Client: At the centre of this site, an aspartate on a target helix sits right beside a hydrophobic patch. The target is a cyanobacterial HEPN domain-containing protein, and the binder is a nanobody, numbered sequentially along its chain.

Target: MTDDQKNLLEKARESLAAAELLFSHGYFSTAASRAYYAMFYIASAFVEGDGQSFSSHAAIISTFGRDFANRDRVPRHLHRYLLDAQTIRHQADYAPISNLSPELTRSLLQQAQEFIRPLARITPL

Starting nanobody: QVQLVETGGGLVQPGGSLRLSCTASGFTFSTAIMTWYRQAPGKQRELVAVIMSGGDTTNYTDSVRGRFTISRDNTKNMVYLQMNSLKPEDTAVYYCNVYNSSSWGQGTQVTVSS

Co-folded model of the target and the binder:
């Protein structure tokens, strides 16, 4: 694992911890945003492992889908989790008045927790 | 345009079961996060259940957890709500929706009465 991958993993763990804390205090929209970033940083770590770097969230998410999920290098549902999270985060960040339901936010947290679990199995490629 | 058609409501006794169905069109169903809501007389519409786009993650409001099960069939563009151990407090009009949509179907009435 590269130093950049290690840094992305730490950012992911911090983001998930922040999401859980925000959720426990009723800040559901902000928790959803942190849960998205937890998954996004993991996807970035996989893309970095192939020696690629992108400034765009869309490019990283697309590359994660194409080169990892679609190639069975990670479970295919992880790309779907990231896409759902992106949809929820986009709506949470741009709605004029928004506080997501606790049920939807809990679903996203559960997906972020499952997203991080394969991290213990990252093999340098 | 989003179109939602709910079916399967009816009159049942306490402890009974019903299965609600929702046919959805006018959007890409397989990537949508789907929900069930209910509205009892004189109350605000409340979220009951949510199912993520892949069908593998679900959550419920506390009052129905363990009794209701949301599911989906992405090949048929259908969402379901299996309601078991029904209580009079579950009496409401039930609506499905795609998350964050302002379009609503007519809903389906569920009445739980002895």

Consultant: That aspartate is the target's Asp84, which hydrogen-bonds to the binder's Ser53 in CDR2. Every structure and outcome here is computed, not measured. Each variant is compared with the reference, the best design so far.

Client: Does M52L weaken the interaction?

Consultant: Yes, the predicted interaction weakens sharply. In CDR2, Met52 lies against the target's Asp84, Leu104, Ser107 and Gln111. Leucine yields no reliable pose, so I can only infer that its branched shape fits less well than flexible methionine.

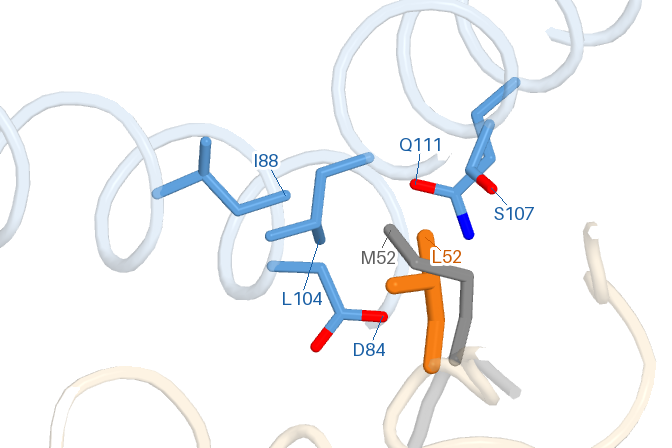
M52L near the target's Asp84, Leu104, Ser107 and Gln111, with the old side chain gray, the new one orange and target residues blue. Dashes in these pictures mark polar contacts in a single prediction; some don't hold up in repeat predictions, and the text doesn't count them.

Client: Following S53R, how does the binder compare with the reference?

Consultant: It is predicted to bind far worse. Ser53 hydrogen-bonds to the target's Asp84 through both backbone and side chain. Arginine offers a complementary charge, yet the complex has no trustworthy pose. The position probably needs a small hydrogen-bond donor.

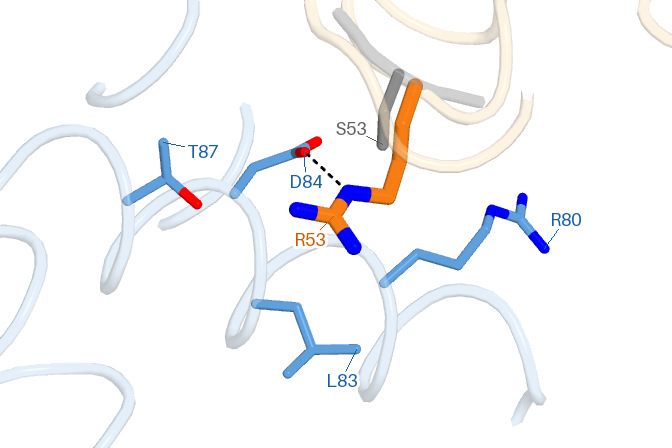
S53R near the target's Arg80, Asp84 and Thr87.

Client: Is it true that N59S would leave binding unaffected?

Consultant: No, predicted binding drops. Asn59, in CDR2, packs against the target's Glu103 and Arg106 and hydrogen-bonds to Ser107 and Gln110. Serine keeps Ser107 and bonds to the Glu103 backbone, but seems too short for Arg106 and Gln110. Elsewhere, the binder's Thr61 gains a hydrogen bond to Glu103, while its Met52 loses the target's Leu104.

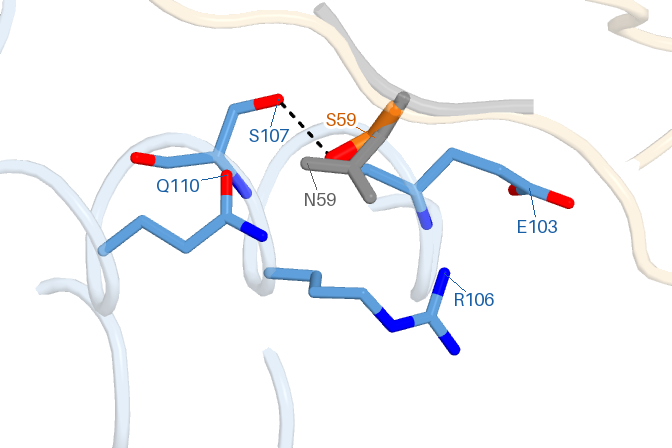
N59S with the target's Glu103, Arg106, Ser107 and Gln110.

Client: Does the I33V variant bind more tightly than the reference?

Consultant: No, less tightly, by prediction. Ile33, in CDR1, rests on the target's Asp84 and Ile88. Valine, one carbon smaller, only grazes them and Leu104, which suggests it leaves the space underfilled.

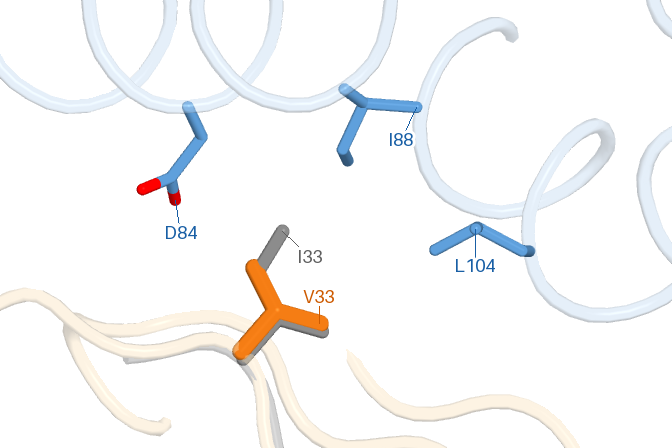
I33V with the target's Asp84, Ile88 and Leu104.

Client: I only have budget for variants that improve binding. Does N100S qualify?

Consultant: It doesn't; predicted binding is flat. Asn100, in CDR3, only brushes the target's Gln91. Serine packs against it, but the binder's Met52 loses contact with the target's Leu104. The starting design remains the reference.

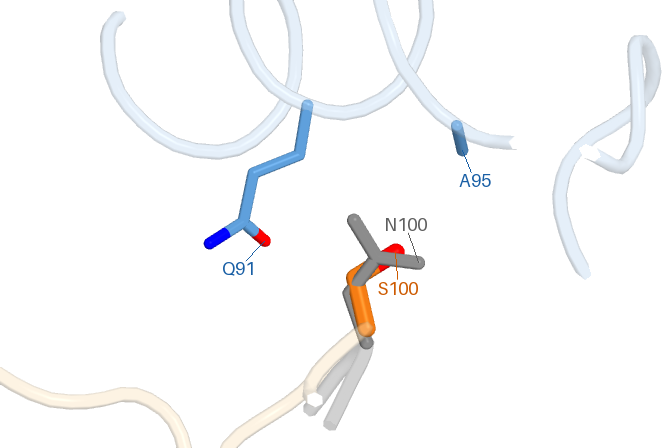
N100S near the target's Gln91 and Ala95.

Client: Does G54P weaken the interaction?

Consultant: Yes, the modelled interaction is much weaker, with no dependable pose. Gly54, in CDR2, lies at the fringe of the target's Arg80. Proline restricts the backbone and removes its amide hydrogen, which may distort the loop that presents the binder's Ser53.

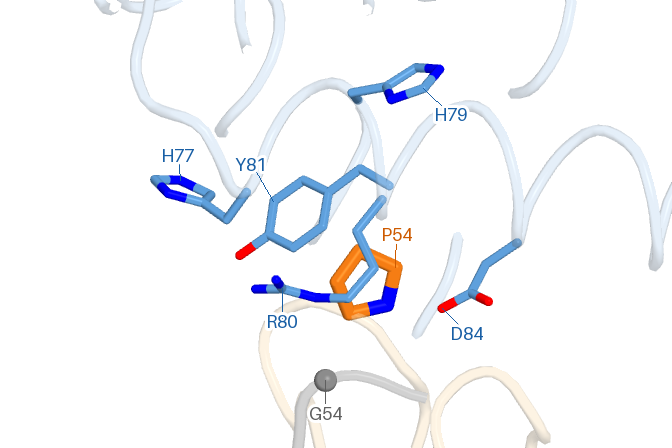
G54P laid onto the earlier design's pose, near the target's His77, Arg80, Tyr81 and Asp84.

Client: How does the binder compare with the reference after T57F?

Consultant: It is expected to bind worse. Thr57, in CDR2, sits against the target's Ser107 and Gln111 and hydrogen-bonds to the latter. Phenylalanine reaches Tyr81, Gln110, Gln111 and Glu114, but gives up that bond and the Ser107 contact. Wider coverage of this largely polar surface apparently doesn't compensate.

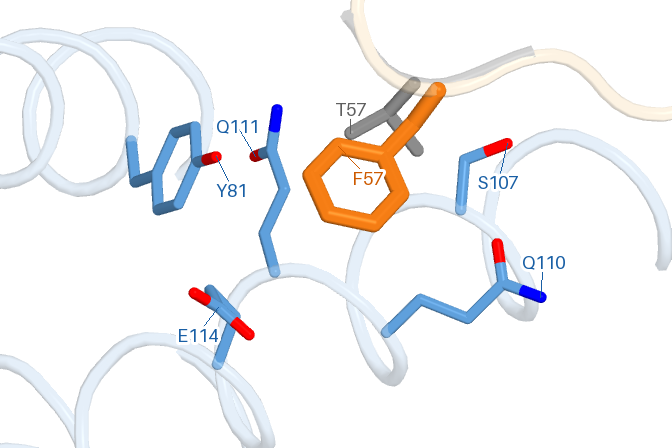
T57F with the target's Tyr81, Ser107, Gln110, Gln111 and Glu114.

Client: Would S53D leave binding unaffected?

Consultant: No, predicted binding falls steeply, and no credible pose emerges. Aspartate replaces the hydroxyl that bonds to the target's Asp84 with a like charge. Since arginine also fares badly, serine's size and hydrogen bonding probably matter more than adding either charge.

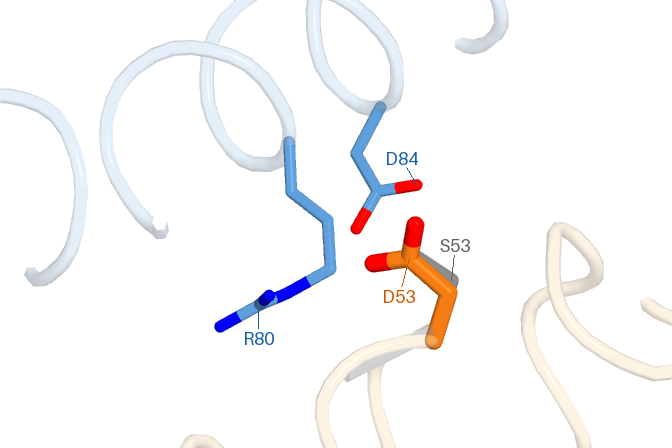
S53D laid onto the earlier design's pose, near the target's Arg80 and Asp84.

Client: Does the T31D variant bind more tightly than the reference?

Consultant: Yes, it is predicted to bind more tightly. Thr31, in CDR1, makes only glancing contact with the target's Asp84. Aspartate forms a salt bridge with the target's Arg80, the likely source of the gain. This variant becomes the reference.

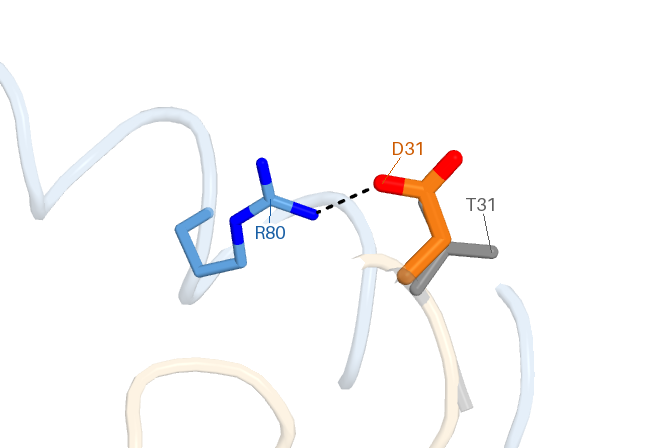
T31D with the target's Arg80.

Client: Does S30E earn a place in my budget for improved binders?

Consultant: It doesn't; computed binding stays about level. Ser30, in CDR1, hardly reaches the target's Arg80, and glutamate does no better. A nearby opposite charge seems to add little unless it actually pairs up.

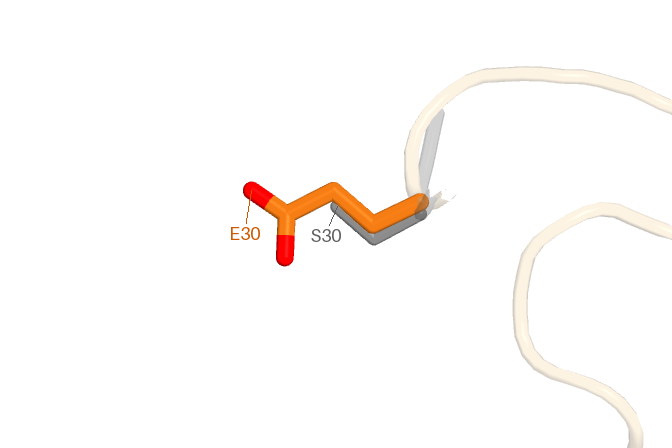
S30E, with no target residue close enough to draw.

Client: Does S101N weaken the interaction?

Consultant: No, the predicted interaction is essentially unaffected. Neither serine nor asparagine at this CDR3 position keeps any steady contact with the target, so there is little to gain or lose.

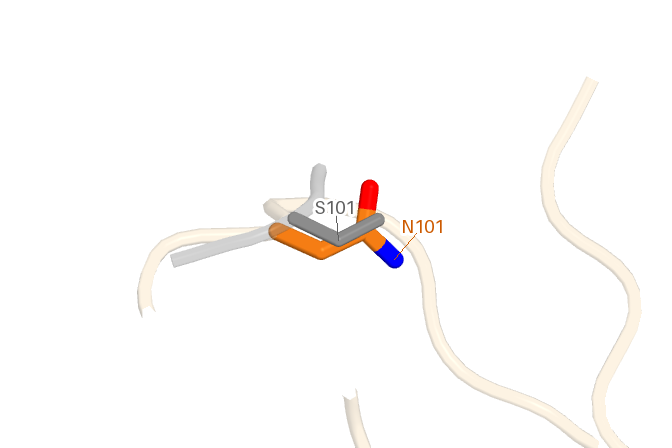
S101N, with no target residue near enough to show.

Client: Following G54L, how does the binder compare with the reference?

Consultant: It is predicted to bind better. Gly54 only skims the target's Arg80 and Asp84, whereas leucine settles against His77, Arg80 and Tyr81. Their rings and arginine's aliphatic stem plausibly suit a hydrophobic side chain, and leucine spares the backbone proline's constraints. Although the binder's Ile33 loses a contact with the target's Leu104, G54L joins T31D in the reference.

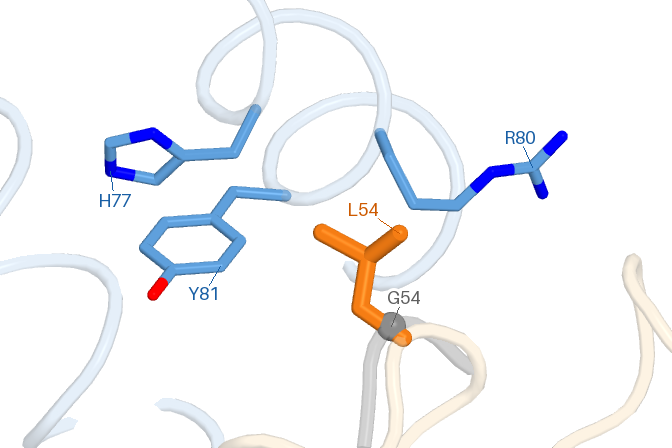
G54L with the target's His77, Arg80 and Tyr81.

Client: Is it true that N100Q would leave binding unaffected?

Consultant: Yes, essentially unaffected in the prediction. In the current reference, Asn100 packs against the target's Gln91 and hydrogen-bonds to it. Glutamine's longer amide does the same, so the reference keeps asparagine.

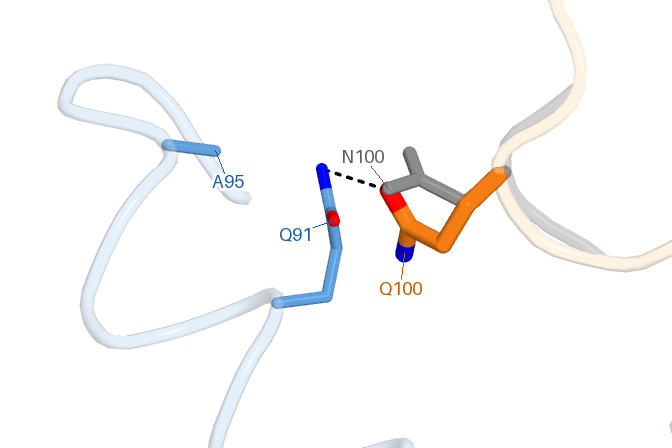
N100Q near the target's Gln91 and Ala95.

Client: Does the Y99F variant bind more tightly than the reference?

Consultant: Yes, modelled binding is tighter. Tyr99, in CDR3, lies against the target's Gln91, Leu100 and Leu104. Phenylalanine keeps those contacts and adds Thr87 and Ile88. Without the hydroxyl, the ring probably nestles better into this mostly hydrophobic patch. Y99F is carried forward.

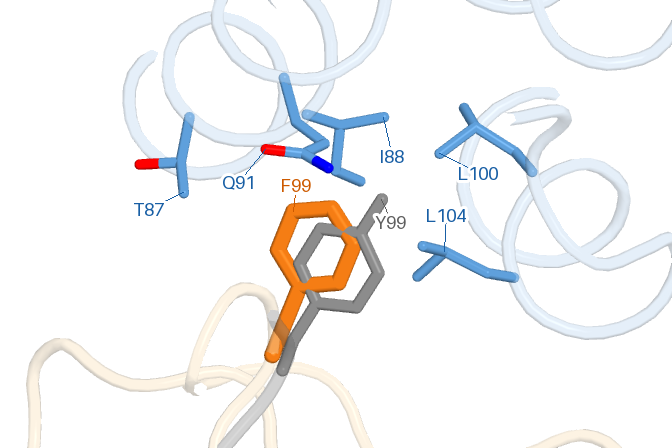
Y99F with the target's Thr87, Ile88, Gln91, Leu100 and Leu104.

Client: With my budget limited to improvements, does M52L qualify on this reference?

Consultant: It doesn't; predicted binding goes down, though less severely than in the starting design. Methionine and leucine both pack against the target's Ser107 and Gln111 here, so the contacts don't explain the loss. Met52 stays.

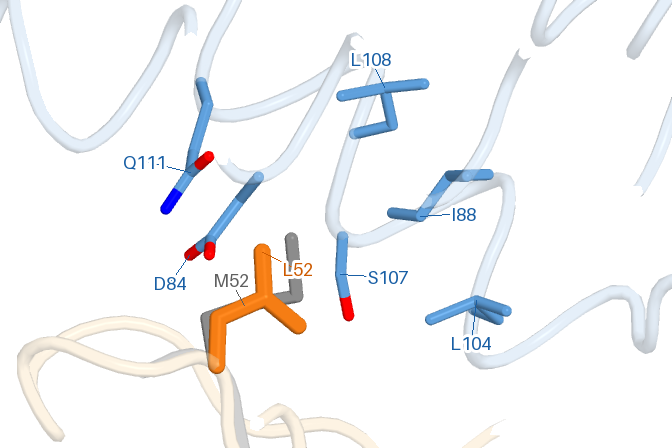
M52L near the target's Ile88, Leu104, Ser107 and Gln111.

Client: Does T58V weaken the interaction?

Consultant: No, the computed interaction hardly changes. Thr58, in CDR2, has only marginal contact with the target's Ser107 and Gln110, as does the similarly shaped valine. The hydroxyl appears to contribute little, and the reference stands.

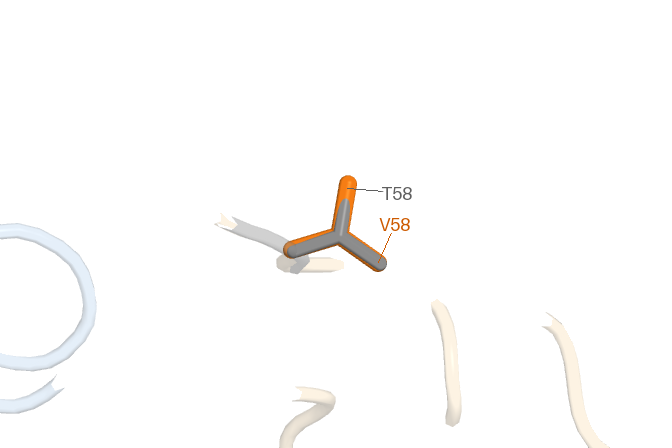
T58V, with no target residue within drawing range.

Client: Following I33L, how does the binder compare with the reference?

Consultant: It is predicted to bind comparably, so Ile33 stays. Leucine keeps isoleucine's packing against the target's Asp84 and Ile88, and the binder's Met52 also gains contact with Ile88. Taken with valine's result, this suggests that size matters more here than where the side chain branches.

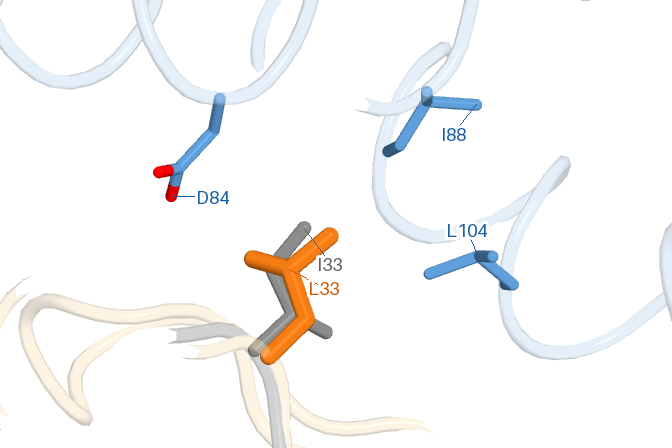
I33L with the target's Asp84, Ile88 and Leu104.

Client: Which design comes out best overall?

Consultant: The one carrying T31D, G54L and Y99F. It is predicted to bind far better than the starting design, and its modelled interface is a confident one.

Final nanobody: QVQLVETGGGLVQPGGSLRLSCTASGFTFSDAIMTWYRQAPGKQRELVAVIMSLGDTTNYTDSVRGRFTISRDNTKNMVYLQMNSLKPEDTAVYYCNVFNSSSWGQGTQVTVSS

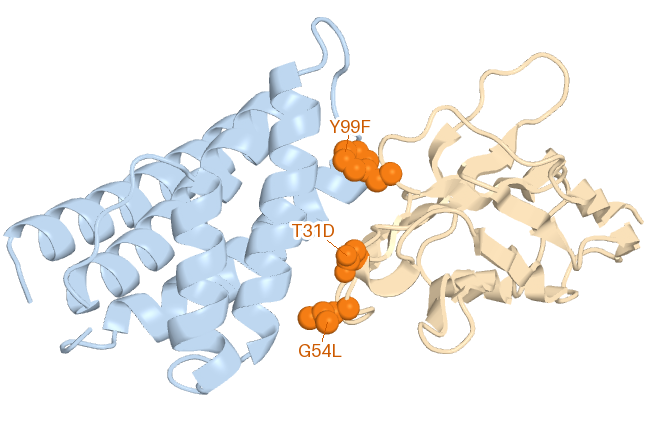
The whole final complex, with the target pale blue, the binder pale orange and side chains that differ from the start as orange spheres.

Client: So what does this target want from a binder?

Consultant: The predictions favor a small hydroxyl, the binder's Ser53, at the target's Asp84, with isoleucine or leucine at binder position 33 covering Asp84 and Ile88. They favor aspartate at 31 to pair with the target's Arg80, leucine at 54 against its His77, Arg80 and Tyr81, and phenylalanine at 99 on the patch around its Ile88, Leu100 and Leu104. Along the target helix bearing Ser107, Gln110 and Gln111, they favor keeping the binder's flexible Met52 and its hydrogen-bonding Thr57 and Asn59.

In the binder, they argue against arginine or aspartate at 53, proline at 54, leucine at 52, phenylalanine at 57, and shorter side chains at 33 or 59. Positions 30, 58, 100 and 101 tolerate the edits tried, with no clear predicted gain.